# Designing a minibinder against a glutaredoxin-like protein

The target was a glutaredoxin-like protein from the fungal order Pezizales, and the sequence used may represent one domain of it.

Target sequence: MPLPRLPVHLTFFSRASCALCTNARQILAQAWERRPFEYVEIDVMTTPEKKWKDAYEFDVPVIHVVPTIGKEAMGDITEEGKKLMHRFSVDEVTSVLEEVAKLRREK

The binding site lay largely on loops and neighbouring helical residues. One stretch of the target contributed Cys18, Ala19 and Leu20. A second placed the aromatic Phe58 among the acidic Asp54, Glu57 and Asp59, and a third supplied His86 and Arg87. The binder was a helical miniprotein of 84 residues.

Starting binder sequence: GRPLDLSDPRVRRVWEEILERPDLIRDMRREYGPGVTVEELAAVVISMLVDDMARREGLSAEEAYAIKRALADPAVEFVRRVLQ

The predicted pose of the binder on its target:
């Protein structure tokens, strides 16, 4: 049976010509293969949402992991969300995903 | 590149910290491996130091971004010098 999707949303902030971002993307793919989750990648240099360039132009790669709660705006981080930056392992990503999934509350 | 502008004392303080830490740059090069560019290492150093200052001093996101932008090109040149 396929593994159920974790009730989390992961936003990956990246930019072109970024070796750390390329590595992070591979790590996120491996984490997804362990347990699927909702995933969006935002290029901070080309996104129409200027706030992400202002926040992360010099900080990518960055991920935000939040519980899937209704239809919240993509990319935003909540009080219950977690952020990882620069370099992270498959195990670190998986641990954060599971931690955030446990915080989910049903309404 | 953007020339270094030290008129803002916050930019000057972070710049001085960068200049004092060639060991940090070398350690990060070793940790991140040979695929990481000078530009990427400089960005990580700026990100870490400016975000730490922003936390301590309560800087807004806009203030932190302005400091990072002021240091981006000078930091690349310094990292290049440290590593070569």
């Amino acid at each position: 049976m396929p593994l159920p999707r974790l009730p989390v949303h992961l936003t990956f902030f990246s930019r072109a010509s970024c070796a750390l971002c390329t590595n992070a993307r591979q790590i996120l793919a491996q984490a997804w293969e362990r347990r699927p989750f909702e995933y969006v990648e935002i290029d901070v240099m080309t996104t129409p949402e200027k706030k992400w360039k202002d926040a992360y132009e010099f900080d990518v790669p960055v991920i935000h992991v939040v519980p899937t709660i209704g239809k919240e705006a993509m990319g935003d981080i909540t009080e219950e969300g977690k952020k990882l930056m620069h370099r992270f392992s498959v195990d670190e990503v998986t641990s954060v995903l599971e931690e955030v999934a446990k915080l989910r509350r049903e309404k | 590149g953007r020339p270094l502008d030290l008129s803002d004392p916050r930019v000057r303080r972070v710049w001085e910290e960068i200049l004092e830490r060639p060991d940090l740059i070398r350690d990060m090069r070793r940790e991140y491996g040979p695929g990481v560019t000078v530009e990427e290492l400089a960005a990580v150093v700026i990100s870490m130091l400016v975000d730490d200052m922003a936390r301590r001093e309560g800087l807004s996101a806009e203030e932190a971004y302005a400091i990072k932008r002021a240091l981006a090109d000078p930091a690349v040149e310094f990292v290049r010098r440290v590593l070569q």

All structures and binding outcomes described here were computed, and none was measured in an experiment. Each variant was made from the running best, initially the starting design, and was compared with it.

## Helices 3 and 4 around the target's Phe58

The first variant carried K68Y in helix 4 of the binder. The original Lys68 lay against the target's Phe58 and formed a salt bridge with its Asp59. By the score, the variant was far inferior to the starting design, and it was dropped. No reliable bound arrangement was predicted, so Tyr68 could not be assigned contacts. Lysine offers a hydrocarbon stem to an aromatic ring and a positive tip to a carboxylate, and a rigid, neutral tyrosine probably could not do both jobs.

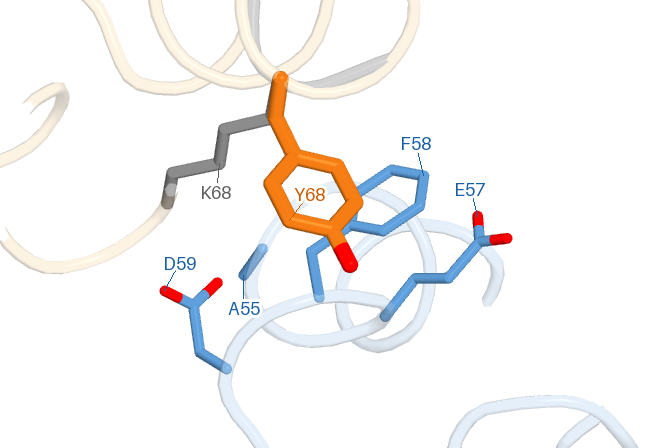
K68Y overlaid on the earlier design's pose near target Glu57, Phe58 and Asp59, with the old side chain in gray, the new one in orange and target residues in blue. The close-ups each come from a single predicted structure, whose polar contacts are dashed; the text goes by what most predictions agree on, which may be fewer bonds.

In helix 3, the substitution A43S replaced an alanine that only grazed the target's Phe58. This variant was superior by the score and became the running best. Ser43 made fuller contact with Phe58. Serine is larger than alanine by just a hydroxyl group, which may have filled a little space beside the ring without crowding it. No hydrogen bond from it to the target was seen.

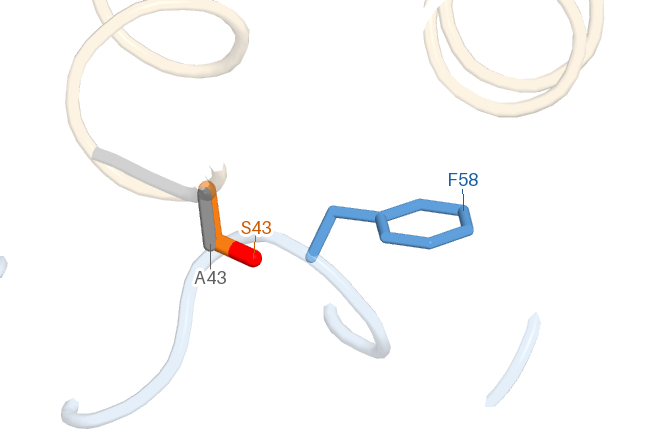
The binder's A43S substitution beside target Phe58.

Back in helix 4, A72R put a long, charged side chain where a methyl group had rested on the target's Phe58. The result was far inferior by the score, and Ala72 stayed. The binder could no longer be placed on the target with confidence. Although the target had acidic residues nearby, this position faced the ring, and the space there probably suited a small nonpolar group much better than arginine.

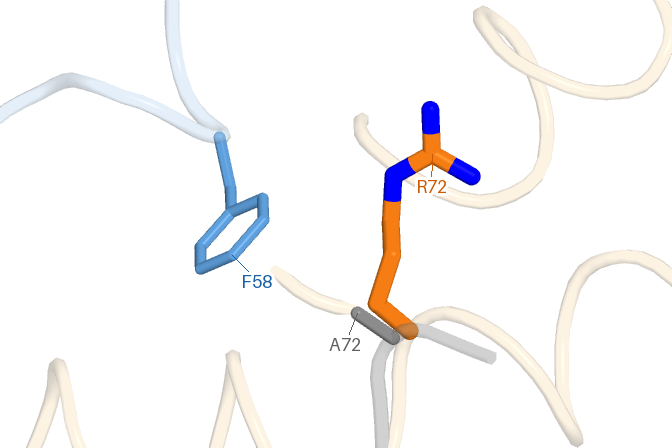
Position 72 of the binder, showing A72R and target Phe58.

## The edge facing the target's Ala19 and Leu20

Two substitutions came together in the next variant, V36T and E40S. The binder's Val36, in a loop, touched the target's Leu20. Glu40, in helix 3, lay against target Cys18 and Ala19 and hydrogen-bonded to the backbone of Ala19 and Leu20. The pair proved far inferior by the score and was not kept.

Thr36 only brushed the target's Leu20 and Arg87, while Ser40 touched Leu20 but made neither backbone hydrogen bond. Elsewhere, the binder's Ser47 lost its packing against target Asp59 and its hydrogen bond to His86. A carboxylate is a good partner for exposed backbone NH groups, and serine was probably too short to replace it. Threonine also made a nonpolar contact more polar, however, so the loss could not be assigned to either substitution alone.

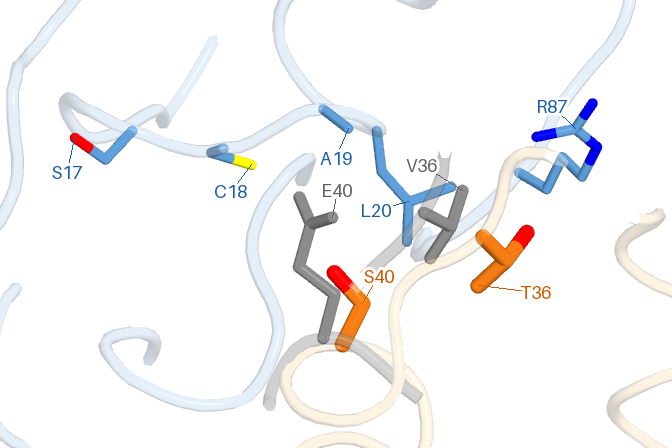
V36T and E40S with target Ser17, Cys18, Ala19, Leu20 and Arg87.

## Charged side chains of helices 4 and 2

K68A cut back to a methyl group the binder lysine that touched target Phe58 and paired with Asp59. By the score this was far inferior to the running best, so the lysine remained. The prediction gave no dependable complex. Because alanine could hardly have caused crowding, the result suggested that the lysine's own interactions mattered, and that bulk alone had not been the trouble with tyrosine.

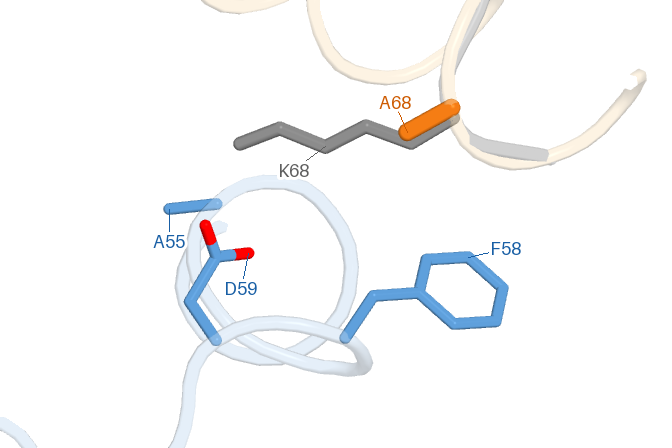
K68A superimposed on the earlier design's pose, with target Ala55, Phe58 and Asp59.

Another variant combined E31K with R69A. The binder's Glu31, in helix 2, made a backbone hydrogen bond to target Arg87, and its Arg69, in helix 4, leaned on target Phe58. The combination was inferior by the score and was set aside. Lys31 kept the backbone bond and Ala69 still touched Phe58, but the binder's Ser43 and Ile46 both lost contact with that ring. Looser packing around Phe58 may have been responsible, as may a new positive charge near Arg87, and this variant could not separate the two.

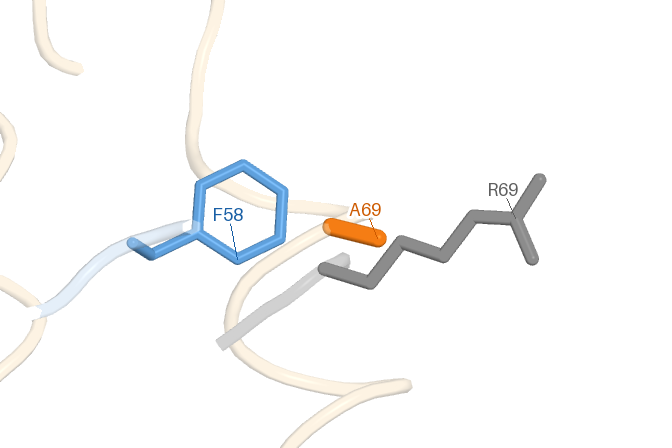
The R69A substitution next to target Phe58.

## The binder's loop and its contacts on helices 2 and 4

G35E gave a side chain to a loop glycine that had only marginal contact with the target's Ala19. The variant came out superior by the score, and Glu35 joined Ser43 in the running best. Its contact with Ala19 was just as marginal, so the contacts did not explain the gain. An effect on the loop's flexibility or surface charge was possible.

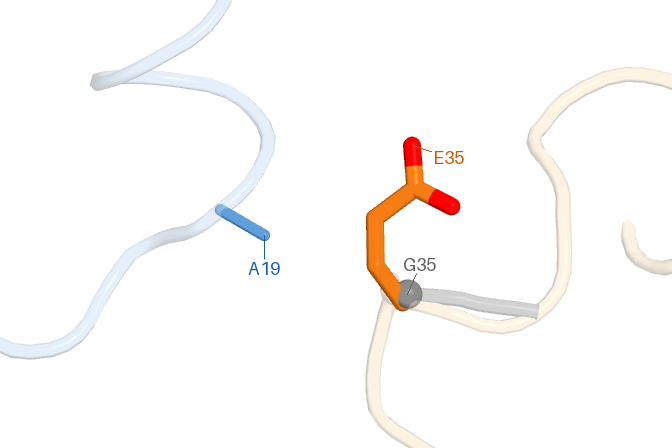
G35E in the binder's loop, near target Ala19.

V36Y and K68R were then made together, replacing the valine that touched target Leu20 and the lysine that engaged target Phe58 and Asp59. This design was far inferior by the score, and neither substitution was carried forward. Its position on the target was too uncertain for contacts to be read. Both new side chains were larger than the old ones, and either might have disturbed the fit.

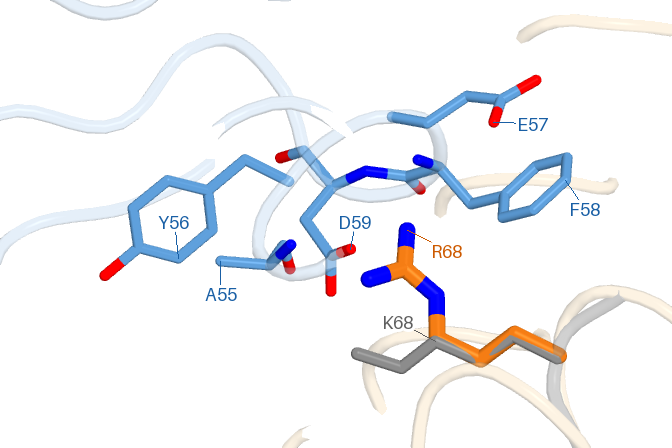
K68R from the double variant, laid onto the earlier design's pose beside target residues Ala55 to Asp59.

K68R was next made alone, preserving the positive charge that had faced target Asp59 beside Phe58. It too was far inferior by the score and was discarded. Again no trustworthy complex emerged. This substitution was thus sufficient for a large loss, which left the effect of V36Y unknown. Charge was evidently not enough at position 68: the site probably needed lysine's reach and compact amino group, and accommodated the broad, flat guanidinium poorly.

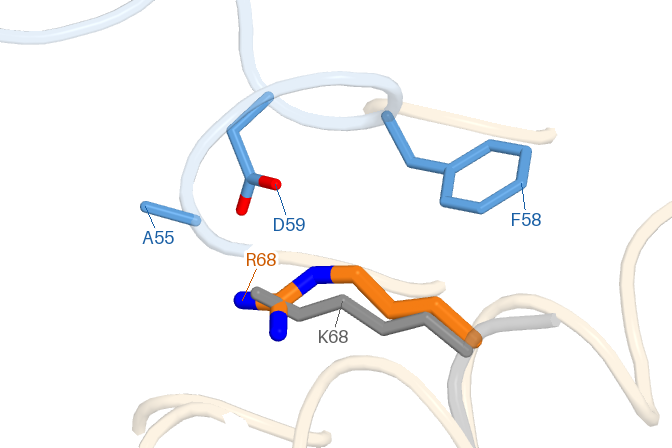
The single substitution K68R on the earlier design's pose, with target Ala55, Phe58 and Asp59.

In helix 2, Y32K replaced a tyrosine that lay against the target's Leu20 and Arg87. The score showed the variant to be far inferior, and Tyr32 was retained. Lys32 made only a backbone hydrogen bond to Arg87. The binder's Arg69 gained a salt bridge with target Glu57, but its Ser47 lost packing against Asp59 and the hydrogen bond to His86. An aromatic ring can cover both a leucine and the flat face of an arginine, whereas lysine probably offered too little surface and brought a like charge toward Arg87.

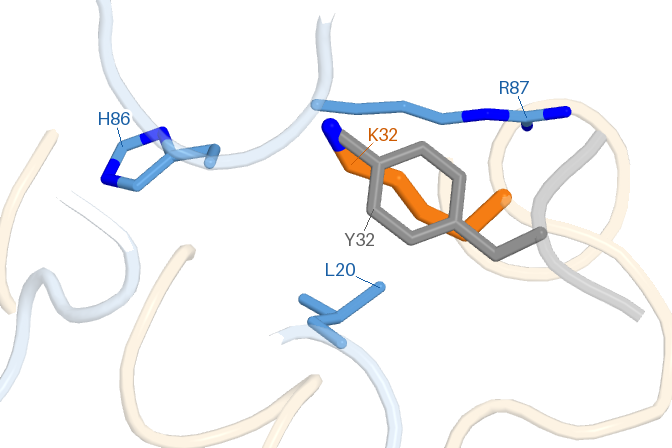
Y32K shown with target Leu20, His86 and Arg87.

E35L exchanged the loop glutamate, which skimmed the target's Ala19, for a hydrophobic residue. Leucine was inferior by the score, leaving Glu35 in place. It made no closer contact with Ala19, so once more the contacts offered no explanation. A largely exposed position may simply have favored a charged, well-solvated side chain.

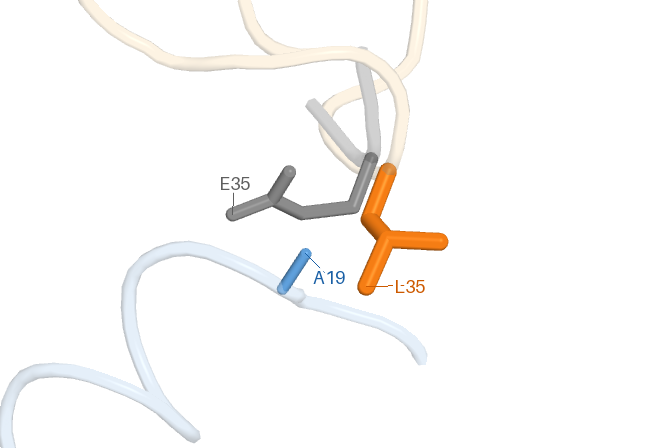
The loop substitution E35L and target Ala19.

## Helix 3 opposite the target's Asp59 and His86

The next variant paired W15L with D51N. The binder's Trp15, in helix 1, had no consistent contact with the target, while its Asp51, in helix 3, sat close to the like-charged target Asp59. By the score the pair was superior, and both substitutions entered the running best.

Leu15 likewise made no lasting contact, but Asn51 hydrogen-bonded to Asp59. Elsewhere, binder Arg69 gained a salt bridge with target Glu57, binder Glu62 came near the like charge of target Asp54, and binder Ile46 left Phe58. Replacing a repelling carboxylate with a similarly sized amide that can donate a hydrogen bond was a plausible source of the gain. Neither substitution was tested alone, though, so an indirect contribution from Leu15 remained possible.

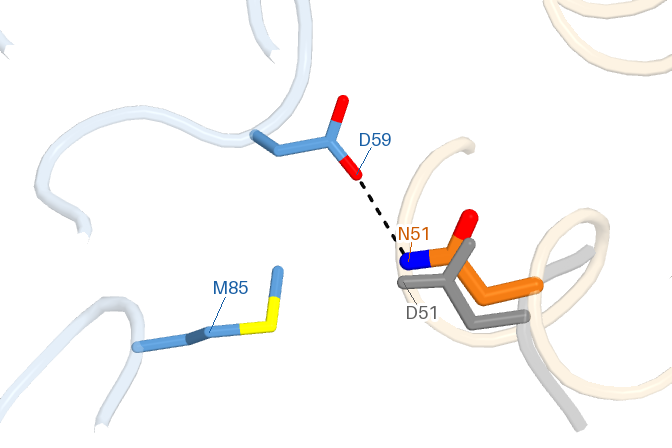
D51N with target Asp59 and Met85.

V44A shortened a helix 3 valine that rested against the target's His86. The smaller residue was inferior by the score and was not adopted. Ala44 no longer reached His86 and only grazed Phe58, and the binder's Glu62 was no longer close to target Asp54. The lost packing against the histidine probably outweighed any relief from separating those two charges.

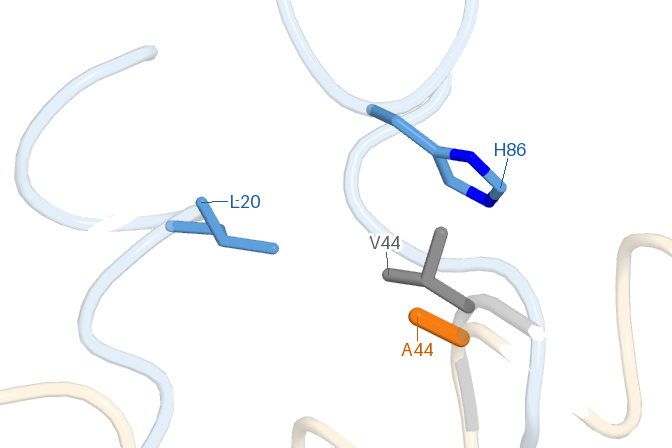
V44A shown with target Leu20 and His86.

## The surface around the target's Glu57, Phe58 and Asp59

K68Y was tried again in the updated running best, where Lys68 still touched target Phe58 and bridged to Asp59. As before, it was far inferior by the score and was dropped. No bound arrangement could be trusted. The substitutions gained in the meantime, including another partner for Asp59 in Asn51, had apparently not made the lysine dispensable.

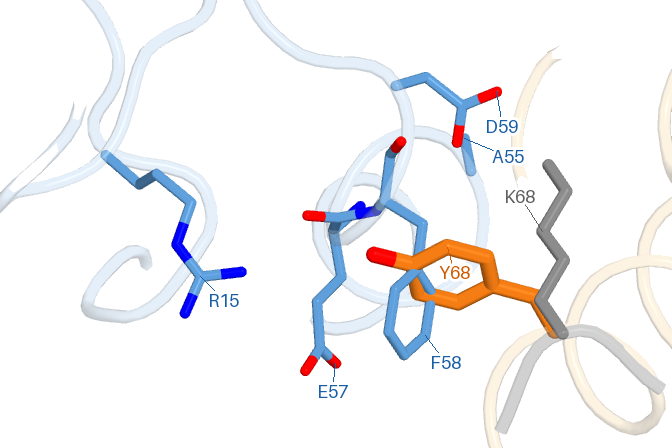
K68Y placed on the earlier design's pose, among target Arg15, Ala55, Glu57, Phe58 and Asp59.

S43Y and A72L enlarged two small binder residues that both lay against the target's Phe58. Together they were inferior by the score, so the running best was unchanged. Tyr43 hydrogen-bonded to target Arg15 and Glu57 and packed against both, as well as Phe58. Leu72 kept contact with Phe58, and the binder's Ile46 and Ser47 now reached it too. The added contacts did not account for the decline. Crowding or the burial of polar groups may have offset them, but neither substitution could be singled out.

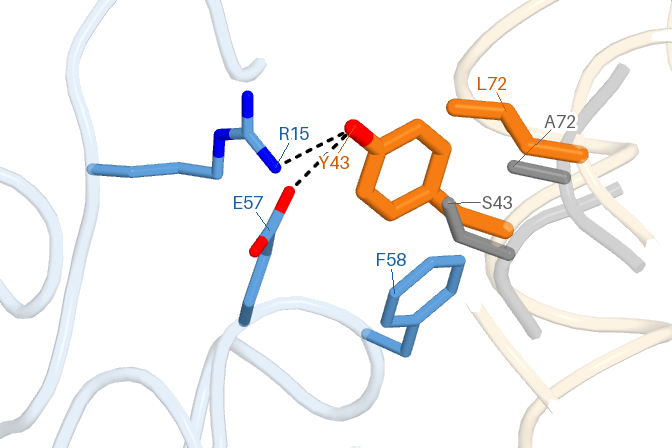
S43Y and A72L around target Arg15, Glu57 and Phe58.

Y65F and R69L removed polar groups from helix 4. The binder's Tyr65 lay across target Asp54, Glu57 and Phe58 and hydrogen-bonded to Glu57, while Arg69 touched Phe58 and formed a salt bridge with the same glutamate. The score placed this variant as far inferior, and it was rejected. The prediction did not settle on a credible complex. Stripping both polar partners from Glu57 was a likely cause, although the share of each substitution was unknown.

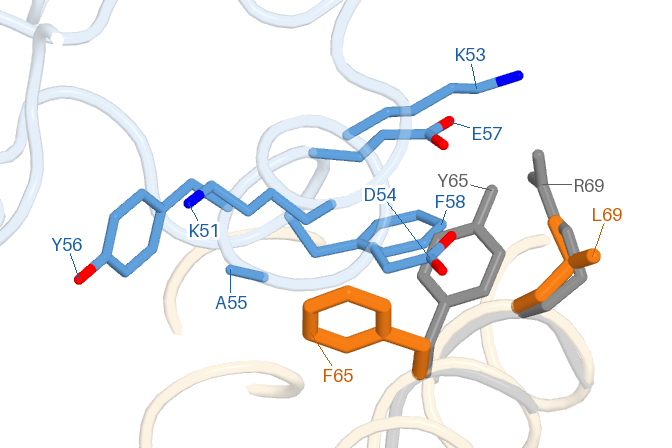
Y65F and R69L overlaid on the earlier design's pose, near target Lys53, Asp54, Glu57 and Phe58.

V44R introduced a long, positive side chain in place of the binder valine beside target His86. It was inferior by the score, and valine was kept. Arg44 formed a salt bridge with target Asp59 and both touched and hydrogen-bonded to His86. Other contacts shifted: binder Tyr32 traded target Leu20 for His86, Glu40 gained contact with target Leu20, and Tyr65 reached target Lys53. The binder's Ser47 lost its packing against Asp59 and its hydrogen bond to His86. Arginine may have competed with Ser47 for the same partners, and together with V44A this suggested that valine was about the size the space allowed.

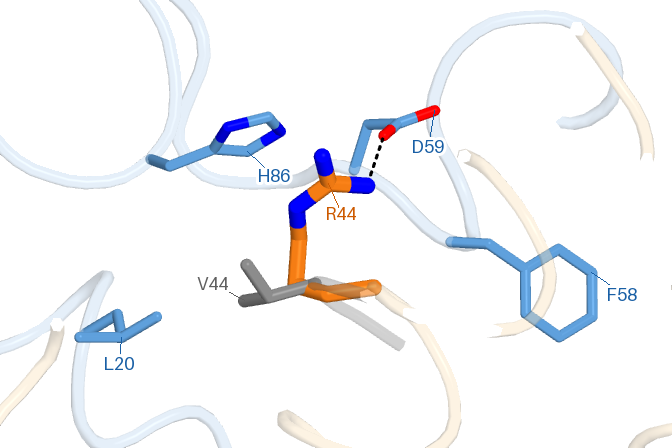
V44R with target Leu20, Phe58, Asp59 and His86.

## The whole interface

The best design overall carried W15L, G35E, A43S and D51N. It was far superior to the starting design by the score, and its interface was predicted with confidence.

Final binder sequence: GRPLDLSDPRVRRVLEEILERPDLIRDMRREYGPEVTVEELASVVISMLVNDMARREGLSAEEAYAIKRALADPAVEFVRRVLQ

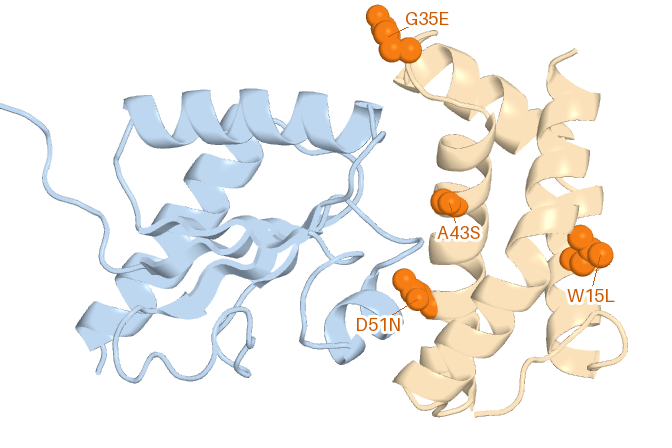
The final complex, with the target in pale blue, the binder in pale orange and the side chains that differ from the start as orange spheres.

The predictions favored a binder that surrounded the target's Phe58 while giving polar partners to Glu57 and Asp59. The clearest requirement was lysine at binder position 68, where tyrosine, alanine and even arginine caused large losses. Small residues, Ser43 and Ala72, suited the space beside the ring. Tyr65 and Arg69 served target Glu57, and a neutral Asn51 joined Ser47 at target Asp59, although positions 51, 65 and 69 were changed only in paired substitutions and position 47 was never varied.

Across the rest of the site, the predictions favored the binder's aromatic Tyr32 against target Leu20 and Arg87, its compact Val44 against target His86, and glutamate over glycine or leucine at loop position 35. On paired evidence, they also favored keeping binder Val36 on target Leu20 and binder Glu40 on the backbone of Ala19 and Leu20. They argued against positive side chains at binder positions 32, 44 and 72, against enlarging positions 43 and 72 together, and against leaving the target's Glu57 without a polar partner.